Client: What surface of the target does the binder cover?

Consultant: A patch made mostly of loops on an alpha/beta fold hydrolase from Gammaproteobacteria, mixing exposed aromatic rings, backbone groups and charged side chains. All structures and binding outcomes here are computed, not measured.

Client: The target sequence is MLTEIPRSLATAPQRLSAEHGVIEVAWSLPSSAPRGWMVVGHPHPLFGGAMNNKVTYMLAAAAAEAGWLALRFNFRGVGGSAGQHDGGRAETADYLAVASALRTHLPNLPSVYSGFSFGGFVALRAAEQAPPDGVLTVAPPLTKYVDLPMPAVPTMPWWTIHGTDDDVVAMADNEAALADADPPPRWVRVEGAGHFFHGQLAIIKSTTVEFLEGLAI

The starting binder, a 69-residue miniprotein, is ELTKEDKIEAIYMKLDNVKDFEEFKKILEDVGFLGYLSDENLKEIKELFGEGKDPVDIFRKMVKKIKKN

Here is the predicted structure of the unmutated complex.
């Protein structure tokens, strides 16, 4: 159970309690009082996706540089987190547990759900169930998980970052899935970028800062 | 069964510390991706490693080739 928001990484808890067991977490703390908070989901654990993934880390680090508190976590069955991978179903509960802990301790601050790939898909599912103030996704696979419905289109500000050369989650597939979205997301199309944004991680940072600065009222 | 796209994703996640062609080829074999590549593709990969090209860029090039075919 989270008792307070940590003021330094030296005292930050590395685990949170959830109904199924512990969730391993990593904090990114702003230099002063947080302007808001952001939860970041990581890519698919099938072959090693975890919270230390470079895109996942960059989202959190950029939020902290923008004055937002960011919390990465490992989904169930990853690293030190309890349980087993469940294809996005139970992982949505993991996401919501992390978000609930932050919301309980920071109830008057703006909230953002974020994530990369699988973590972006789960962020959208979480937003459907417990809406944040904003959603920031990177290359979420909207239709890949055939046993799950596509998440509802967010009605709050939603920016989605996608590489035009993404060879894992084709940008065109997401464009087709969102053809009738109302409101549509703000697309941030990164020319020449692949799924992992190799050599182009700076755009993840600049887009995150721009989104968070524009979200603040 | 893993899709081609799942295998592509898995390979990218394994390339961080790849030093040479033999390590690269082992990753392709372990993931079950090797069968998508011709002998000519493998020869080209080995040449690109010899030129000091980045493993991620090498793999992206190969994925583009198999998707064009």
């Amino acid at each position: 159970m989270l008792t307070e928001i940590p003021r330094s990484l030296a005292t930050a808890p590395q685990r949170l309690s959830a109904e199924h067991g512990v969730i391993e977490v990593a904090w990114s703390l702003p230099s002063s009082a947080p302007r808001g908070w952001m939860v970041v989901g990581h890519p698919h654990p099938l072959f090693g996706g975890a919270m230390n993934n470079k895109v996942t880390y960059m989202l959190a680090a950029a939020a902290a540089e923008a004055g937002w508190l960011a919390l990465r976590f490992n989904f169930r069955g990853v690293g030190g987190s309890a349980g087993q991978h469940d294809g996005g179903r139970a992982e949505t509960a993991d996401y919501l547990a992390v978000a609930s802990a932050l919301r309980t301790h920071l109830p008057n601050l703006p909230s953002v759900y974020s994530g990369f790939s699988f973590g972006g898909f789960v962020a959208l599912r979480a937003a459907e169930q417990a809406p944040p103030d904003g959603v920031l996704t990177v290359a979420p696979p909207l239709t890949k998980y055939v046993d799950l419905p596509m998440p509802a289109v967010p009605t709050m500000p939603w920016w989605t970052i996608h590489g035009t050369d993404d060879d894992v989650v084709a940008m065109a597939d997401n464009e087709a899935a969102l053809a009738d979205a109302d409101p549509p997301p703000r697309w941030v199309r990164v020319e020449g970028a692949g799924h992992f944004f190799h050599g182009q991680l700076a755009i993840i940072k600049s887009t995150t800062v721009e989104f968070l600065e524009g979200l603040a009222i | 069964e893993l899709t081609k796209e799942d295998k592509i994703e898995a390979i990218y996640m394994k390339l961080d510390n790849v030093k040479d062609f033999e390590e690269f080829k082992k990753i392709l074999e372990d993931v079950g991706f090797l069968g998508y590549l011709s002998d000519e593709n493998l020869k080209e990969i080995k040449e690109l490693f010899g030129e000091g090209k980045d493993p991620v860029d090498i793999f992206r090039k190969m994925v583009k080739k198999i998707k064009k075919n």

How do they meet?

Consultant: On the binder's first helix, D6 and E9 form salt bridges with target K144, Y12 hydrogen-bonds to target D167, and M13 lies against target P43, F47, G48, G49 and F196. The binder's fourth helix and the loop before it reach target H198, G192 and D167. Each candidate is compared with the parent, meaning the best design so far.

Client: The first candidate has M to N at position 13, D to E at 54 and D to L at 57. Keep, cut, or indifferent?

Consultant: Keep; predicted binding improves, and this becomes the parent. Binder N13 gives up methionine's contacts with target P43 and G49 but gains a hydrogen bond to the F47 backbone. Binder E54 preserves the hydrogen bond to target H198, which L57, like the aspartate before it, only grazes. The new bond may help, but the three substitutions share the credit.

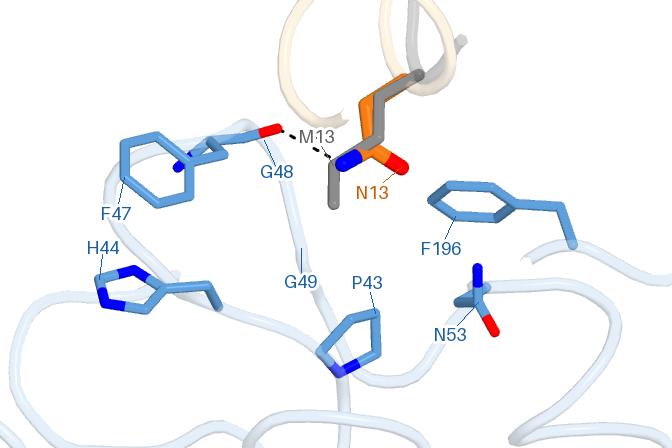
M to N at binder position 13 near target F47, G48 and F196, with the old side chain gray, the new one orange and target residues blue. The close-ups each come from a single predicted structure, whose polar contacts are dashed; some don't hold up in repeat predictions, and the text doesn't count them.

Client: Does E to K at position 5 strengthen or weaken the complex?

Consultant: It is predicted to weaken it greatly, leaving no reliable binding pose. Binder E5, in the first helix, only brushes target D167 and V168, so its contacts don't explain this. Reversing the charge might upset the electrostatics near target K144.

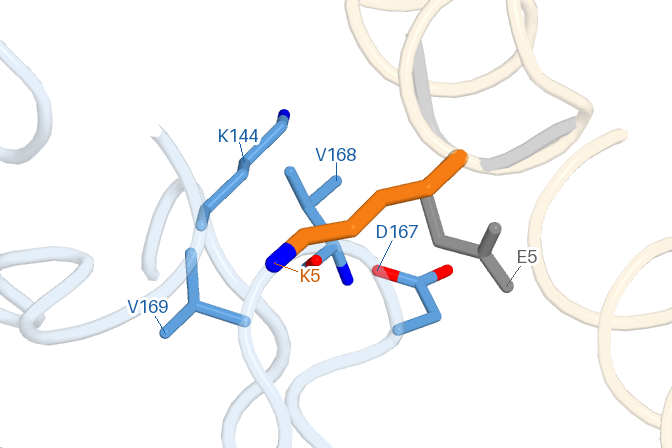
E to K at position 5, overlaid on the parent's pose near target K144, D167 and V168.

Client: Would E to Y at position 5 be expected to raise or lower binding?

Consultant: Lower it, most likely by a lot. Again no dependable pose emerges. Tyrosine is neutral, so an added positive charge cannot explain both results. Losing the acid or adding a larger side chain would fit either.

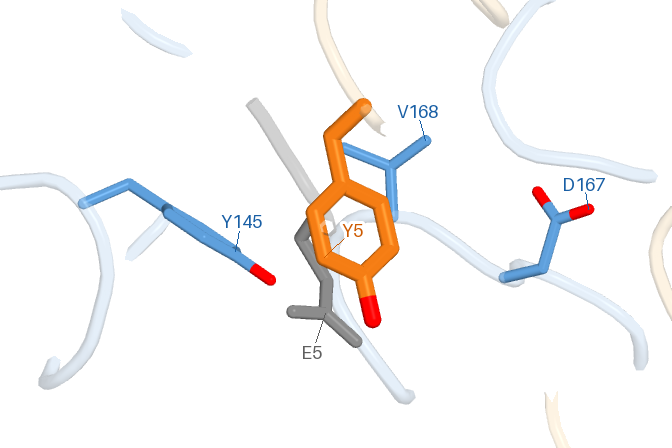
E to Y at position 5, beside target Y145, D167 and V168.

Client: Gain, loss or no change from N to Q at position 13?

Consultant: A predicted gain, giving a new parent. Binder Q13 keeps the hydrogen bond to the target's F47 backbone and still rests on G48 and F196, though it no longer packs against F47. Its extra methylene may let the amide reach the backbone with less strain.

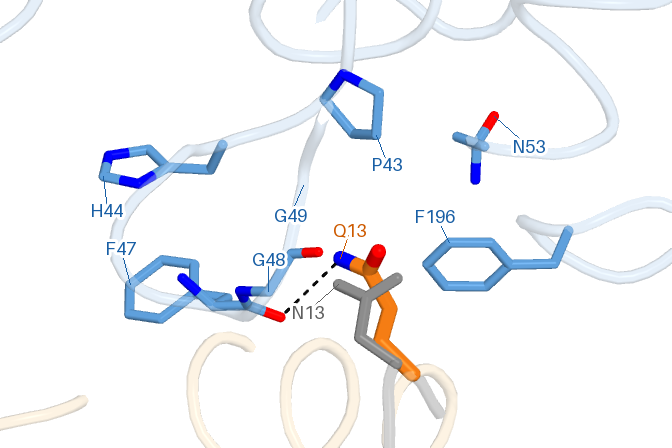
N to Q at position 13, among target F47, G48 and F196.

Client: Does D to Q at position 6 weaken binding?

Consultant: Yes, sharply, in the prediction. Binder D6 lies against target F47 and pairs with K144, whereas Q6 sits on Y145. Binder E9 also leaves F47 and K144 for Y145, L2 picks up target L46, and Q13 loses its backbone hydrogen bond. Removing one charge seems to shift the whole first helix.

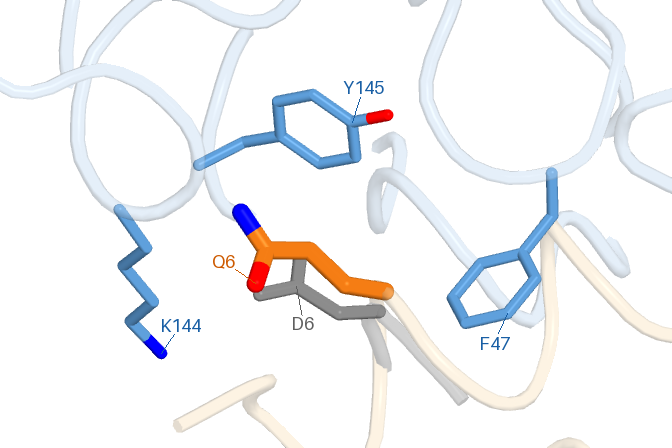
D to Q at position 6, with target F47, K144 and Y145.

Client: Give me a call on E to M at position 54.

Consultant: Cut; predicted binding is far worse, and the binder's placement becomes uncertain. From its loop, binder E54 hydrogen-bonds to target H198, as the original aspartate does. Methionine has similar reach but is a poor hydrogen-bond partner, which suggests that the polar tip matters.

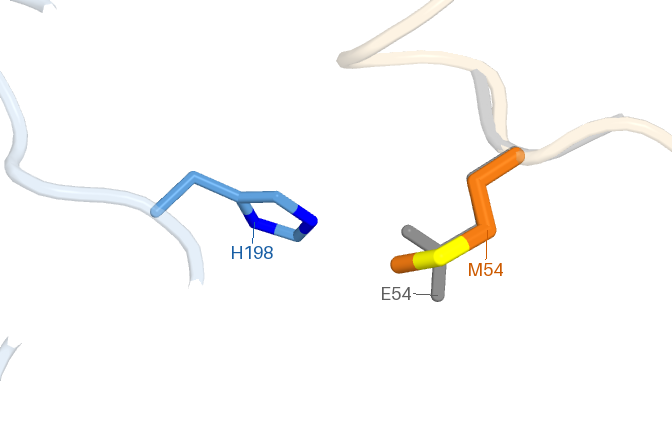
E to M at position 54, superimposed on the parent's pose by target H198.

Client: Do E to W at position 5, A to L at 10 and Y to F at 12 together strengthen or weaken the complex?

Consultant: They weaken it severely in the model, and no convincing pose remains. In the parent, binder A10 touches target F47, while Y12 lies on D167, V168 and F196 and hydrogen-bonds to D167. Phenylalanine lacks the hydroxyl for that bond. However, replacing E5 is already costly alone, so I can't assign blame to position 10 or 12.

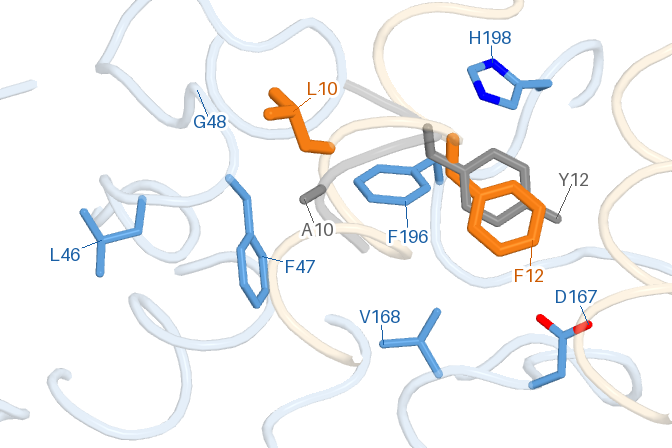
Y to F at position 12 and A to L at 10, near target F47, D167, V168 and F196.

Client: Should Q to Y at position 13 raise or lower binding?

Consultant: Lower it substantially, by the prediction. Binder Y13 covers target P43, F47, G48, G49 and F196, much as the original methionine does. But the hydrogen bond to the F47 backbone disappears, and binder E9 loses touch with F196. This spot appears to value a well-placed amide above broader packing.

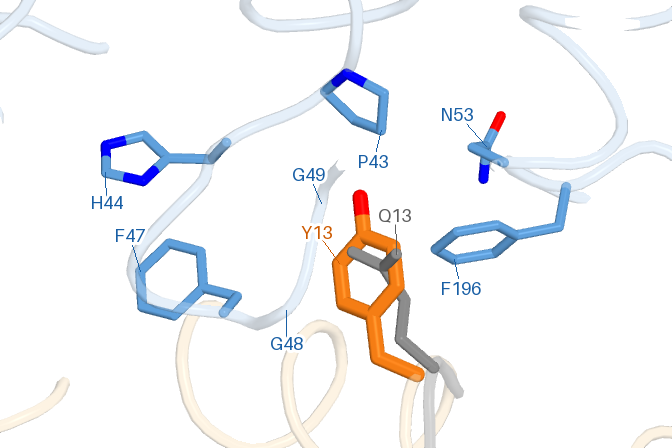
Q to Y at position 13, against target P43, F47, G48, G49 and F196.

Client: Take E to N at position 54, V to Q at 56 and R to M at 60. Gain, loss or no change?

Consultant: A large computed loss, with no trustworthy arrangement of the pair. In the parent, binder E54 and V56 hold target H198 through a hydrogen bond and nonpolar contact, and R60 bonds to the G192 backbone. The candidate removes the acid, makes position 56 polar and takes away arginine's hydrogen-bond donors. Any of these could be responsible.

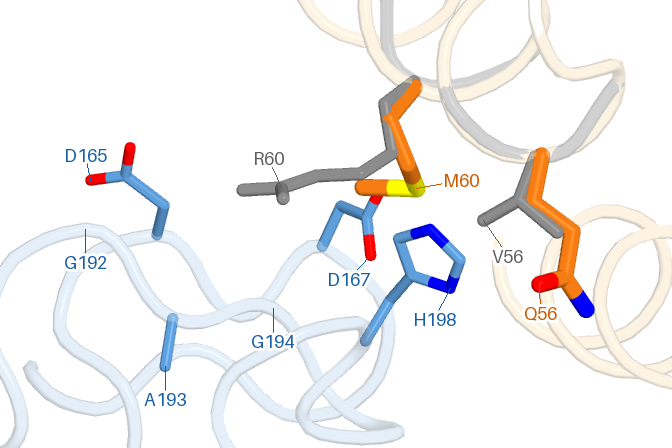
R to M at position 60 and V to Q at 56, placed on the parent's pose near target G192 and H198.

Client: Does A to I at position 10 weaken binding?

Consultant: No, it is predicted to strengthen it, and this candidate is now the parent. Both the old and new binder residues contact target F47 from the first helix. With no new partner, the likely benefit is that isoleucine's larger nonpolar side chain buries more of the aromatic ring.

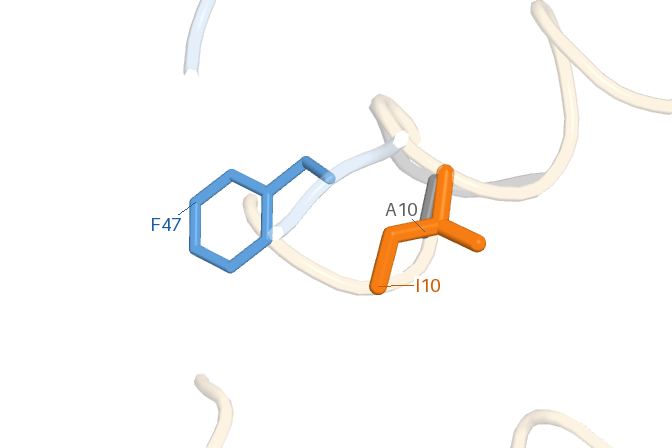
A to I at position 10, next to target F47.

Client: What's your call on D to S at position 6?

Consultant: Cut; modelled binding drops steeply, and the binder finds no clear seat. Serine is small and polar, but it cannot replace the salt bridge from binder D6 to target K144, and it offers F47 less surface. As with glutamine, the missing charge is a plausible cause.

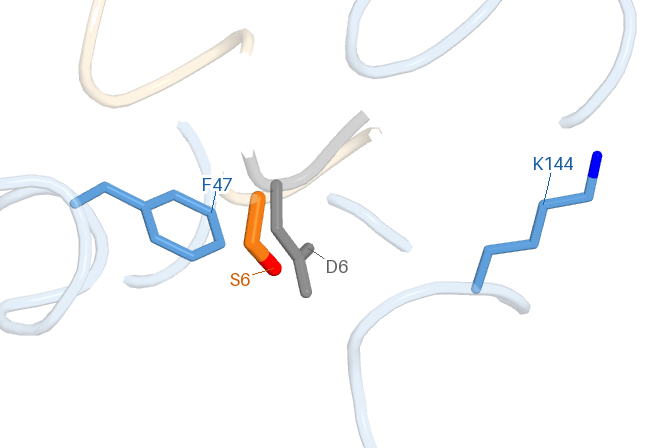
D to S at position 6, near target F47 and K144.

Client: Is the complex stronger or weaker with V to P at position 56?

Consultant: Much weaker, as predicted, with the pose left unresolved. Binder V56 sits early in the fourth helix, against target H198. Proline is also nonpolar, but it restricts the backbone and has a different shape, so it may disturb the helix or the fit against the histidine.

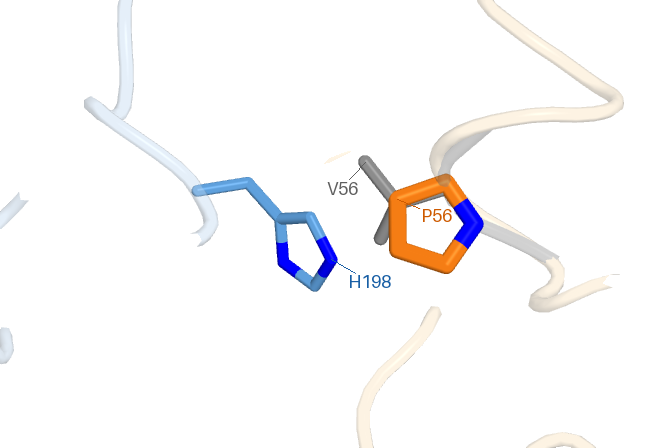
V to P at position 56, overlaid on the parent's pose at target H198.

Client: Would you expect Q to E at position 13 to raise or lower binding?

Consultant: I'd expect it to fall a long way; no credible pose is found. Glutamate has nearly the shape of binder Q13 but lacks the amide group that can donate a hydrogen bond to the target's F47 backbone. It would also bring a charge against G48 and F196. This supports a preference for a neutral amide.

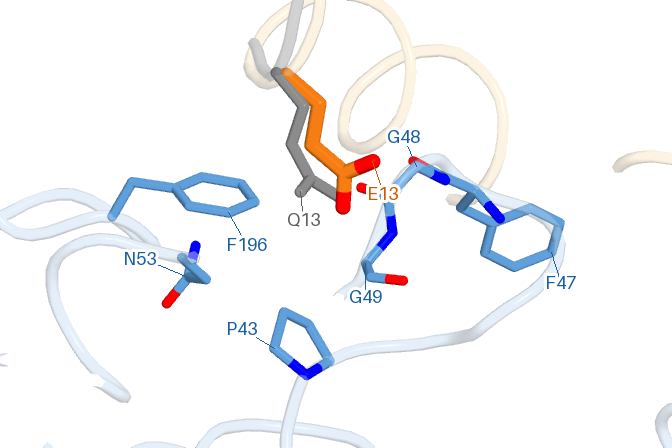
Q to E at position 13, superimposed on the parent's pose near target F47, G48 and F196.

Client: Gain, loss or no change from D to G at position 6?

Consultant: A heavy predicted loss, without a well-defined complex. Glycine has no side chain to meet target K144 or F47, and it may loosen the binder's helix. Glutamine, serine and glycine differ in size but all lack the charge, which points to the salt bridge.

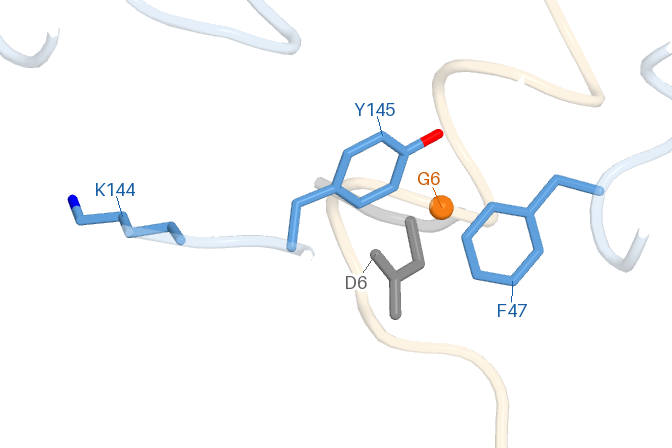
D to G at position 6, with target F47, K144 and Y145.

Client: Does E to A at position 9 weaken binding?

Consultant: Yes, the predicted drop is large, and the docking is no longer certain. Binder E9 does two jobs: it packs among target F47, V168 and F196, and its carboxylate pairs with K144. Alanine suits a helix but is uncharged and short, so it probably sacrifices both.

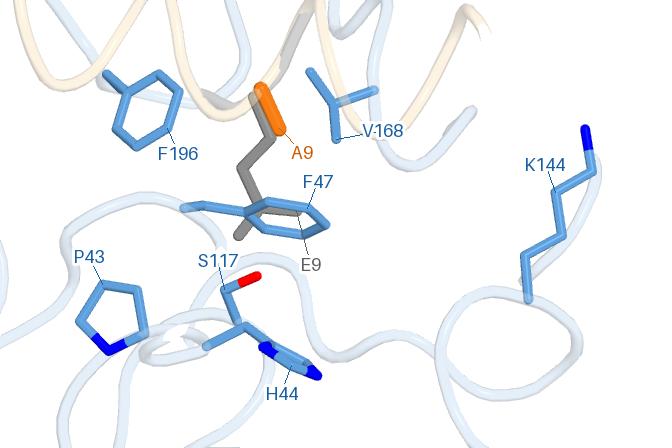
E to A at position 9, surrounded by target F47, K144, V168 and F196.

Client: Keep or cut D to Y at position 16, V to N at 56 and R to W at 60?

Consultant: Cut; computed binding is far poorer, and no pose stands out. In the parent, binder loop residue D16 forms a salt bridge with target K54, and V56 leans on H198. Binder R60 pairs with target D165 and bonds to the G192 backbone. Aromatic rings cannot supply those charge pairs, and asparagine is less suited to nonpolar packing, but the effects can't be separated.

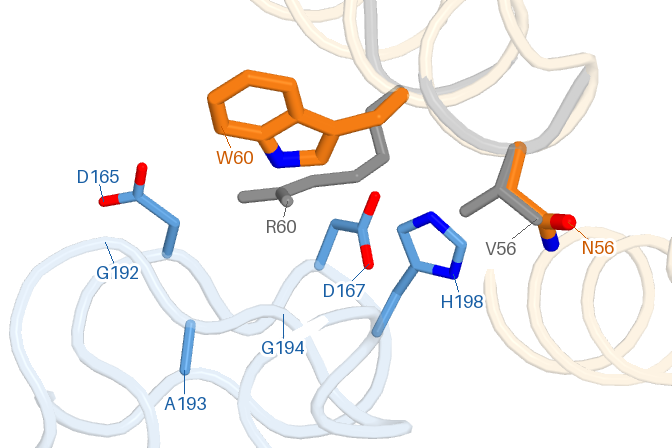
R to W at position 60 and V to N at 56, set on the parent's pose near target D165, G192 and H198.

Client: Does L to R at position 57 strengthen or weaken the complex?

Consultant: The prediction is a major weakening, with no settled binding position. In this parent, binder L57 packs against target H198 from the fourth helix. Arginine puts a long, positively charged side chain beside the histidine and close to binder R60, which may spoil that contact.

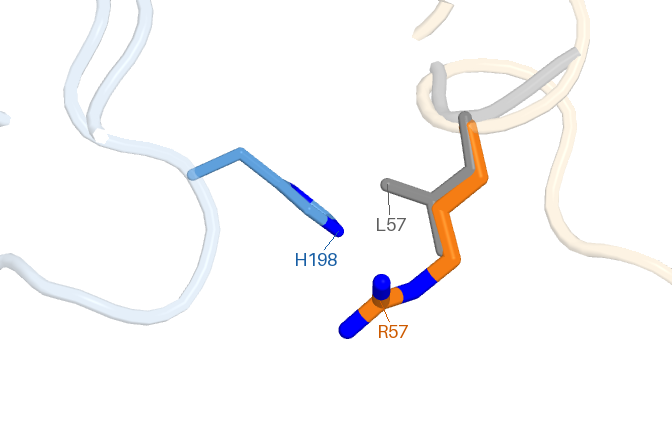
L to R at position 57, overlaid on the parent's pose beside target H198.

Client: Which design is best overall?

Consultant: The candidate that introduces I10. Relative to the start, it carries A to I at position 10, M to Q at 13, D to E at 54 and D to L at 57. Its predicted binding is far better, and its interface is modelled with confidence.

Its sequence is ELTKEDKIEIIYQKLDNVKDFEEFKKILEDVGFLGYLSDENLKEIKELFGEGKEPVLIFRKMVKKIKKN

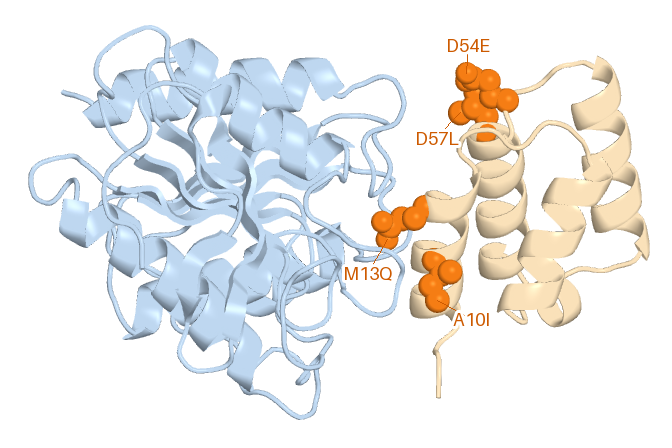
The final complex, with the target pale blue, the binder pale orange and the side chains that differ from the start as orange spheres.

Client: So what does this target want from a binder?

Consultant: On the binder's first helix, the predictions favor acids at positions 6 and 9 facing target K144, isoleucine at 10 against F47, and a neutral amide at 13, preferably glutamine, for the F47 backbone. They also favor retaining E5, though its contacts don't show why. Around target H198, they favor an acid at binder position 54, with valine at 56 and leucine at 57.

Binder Y12, D16 and R60 make polar contacts with target D167, K54 and D165 respectively, but they change only alongside other substitutions, so their individual worth is less certain. Binder V63, K64 and K67 add untested contacts around target D165 and D167.

The predictions argue against removing the acids at binder positions 5, 6, 9 and 54, and against tyrosine or glutamate at 13, proline at 56 and arginine at 57. They favor added nonpolar bulk against F47 at position 10, with the surrounding salt bridges and hydrogen bonds left intact.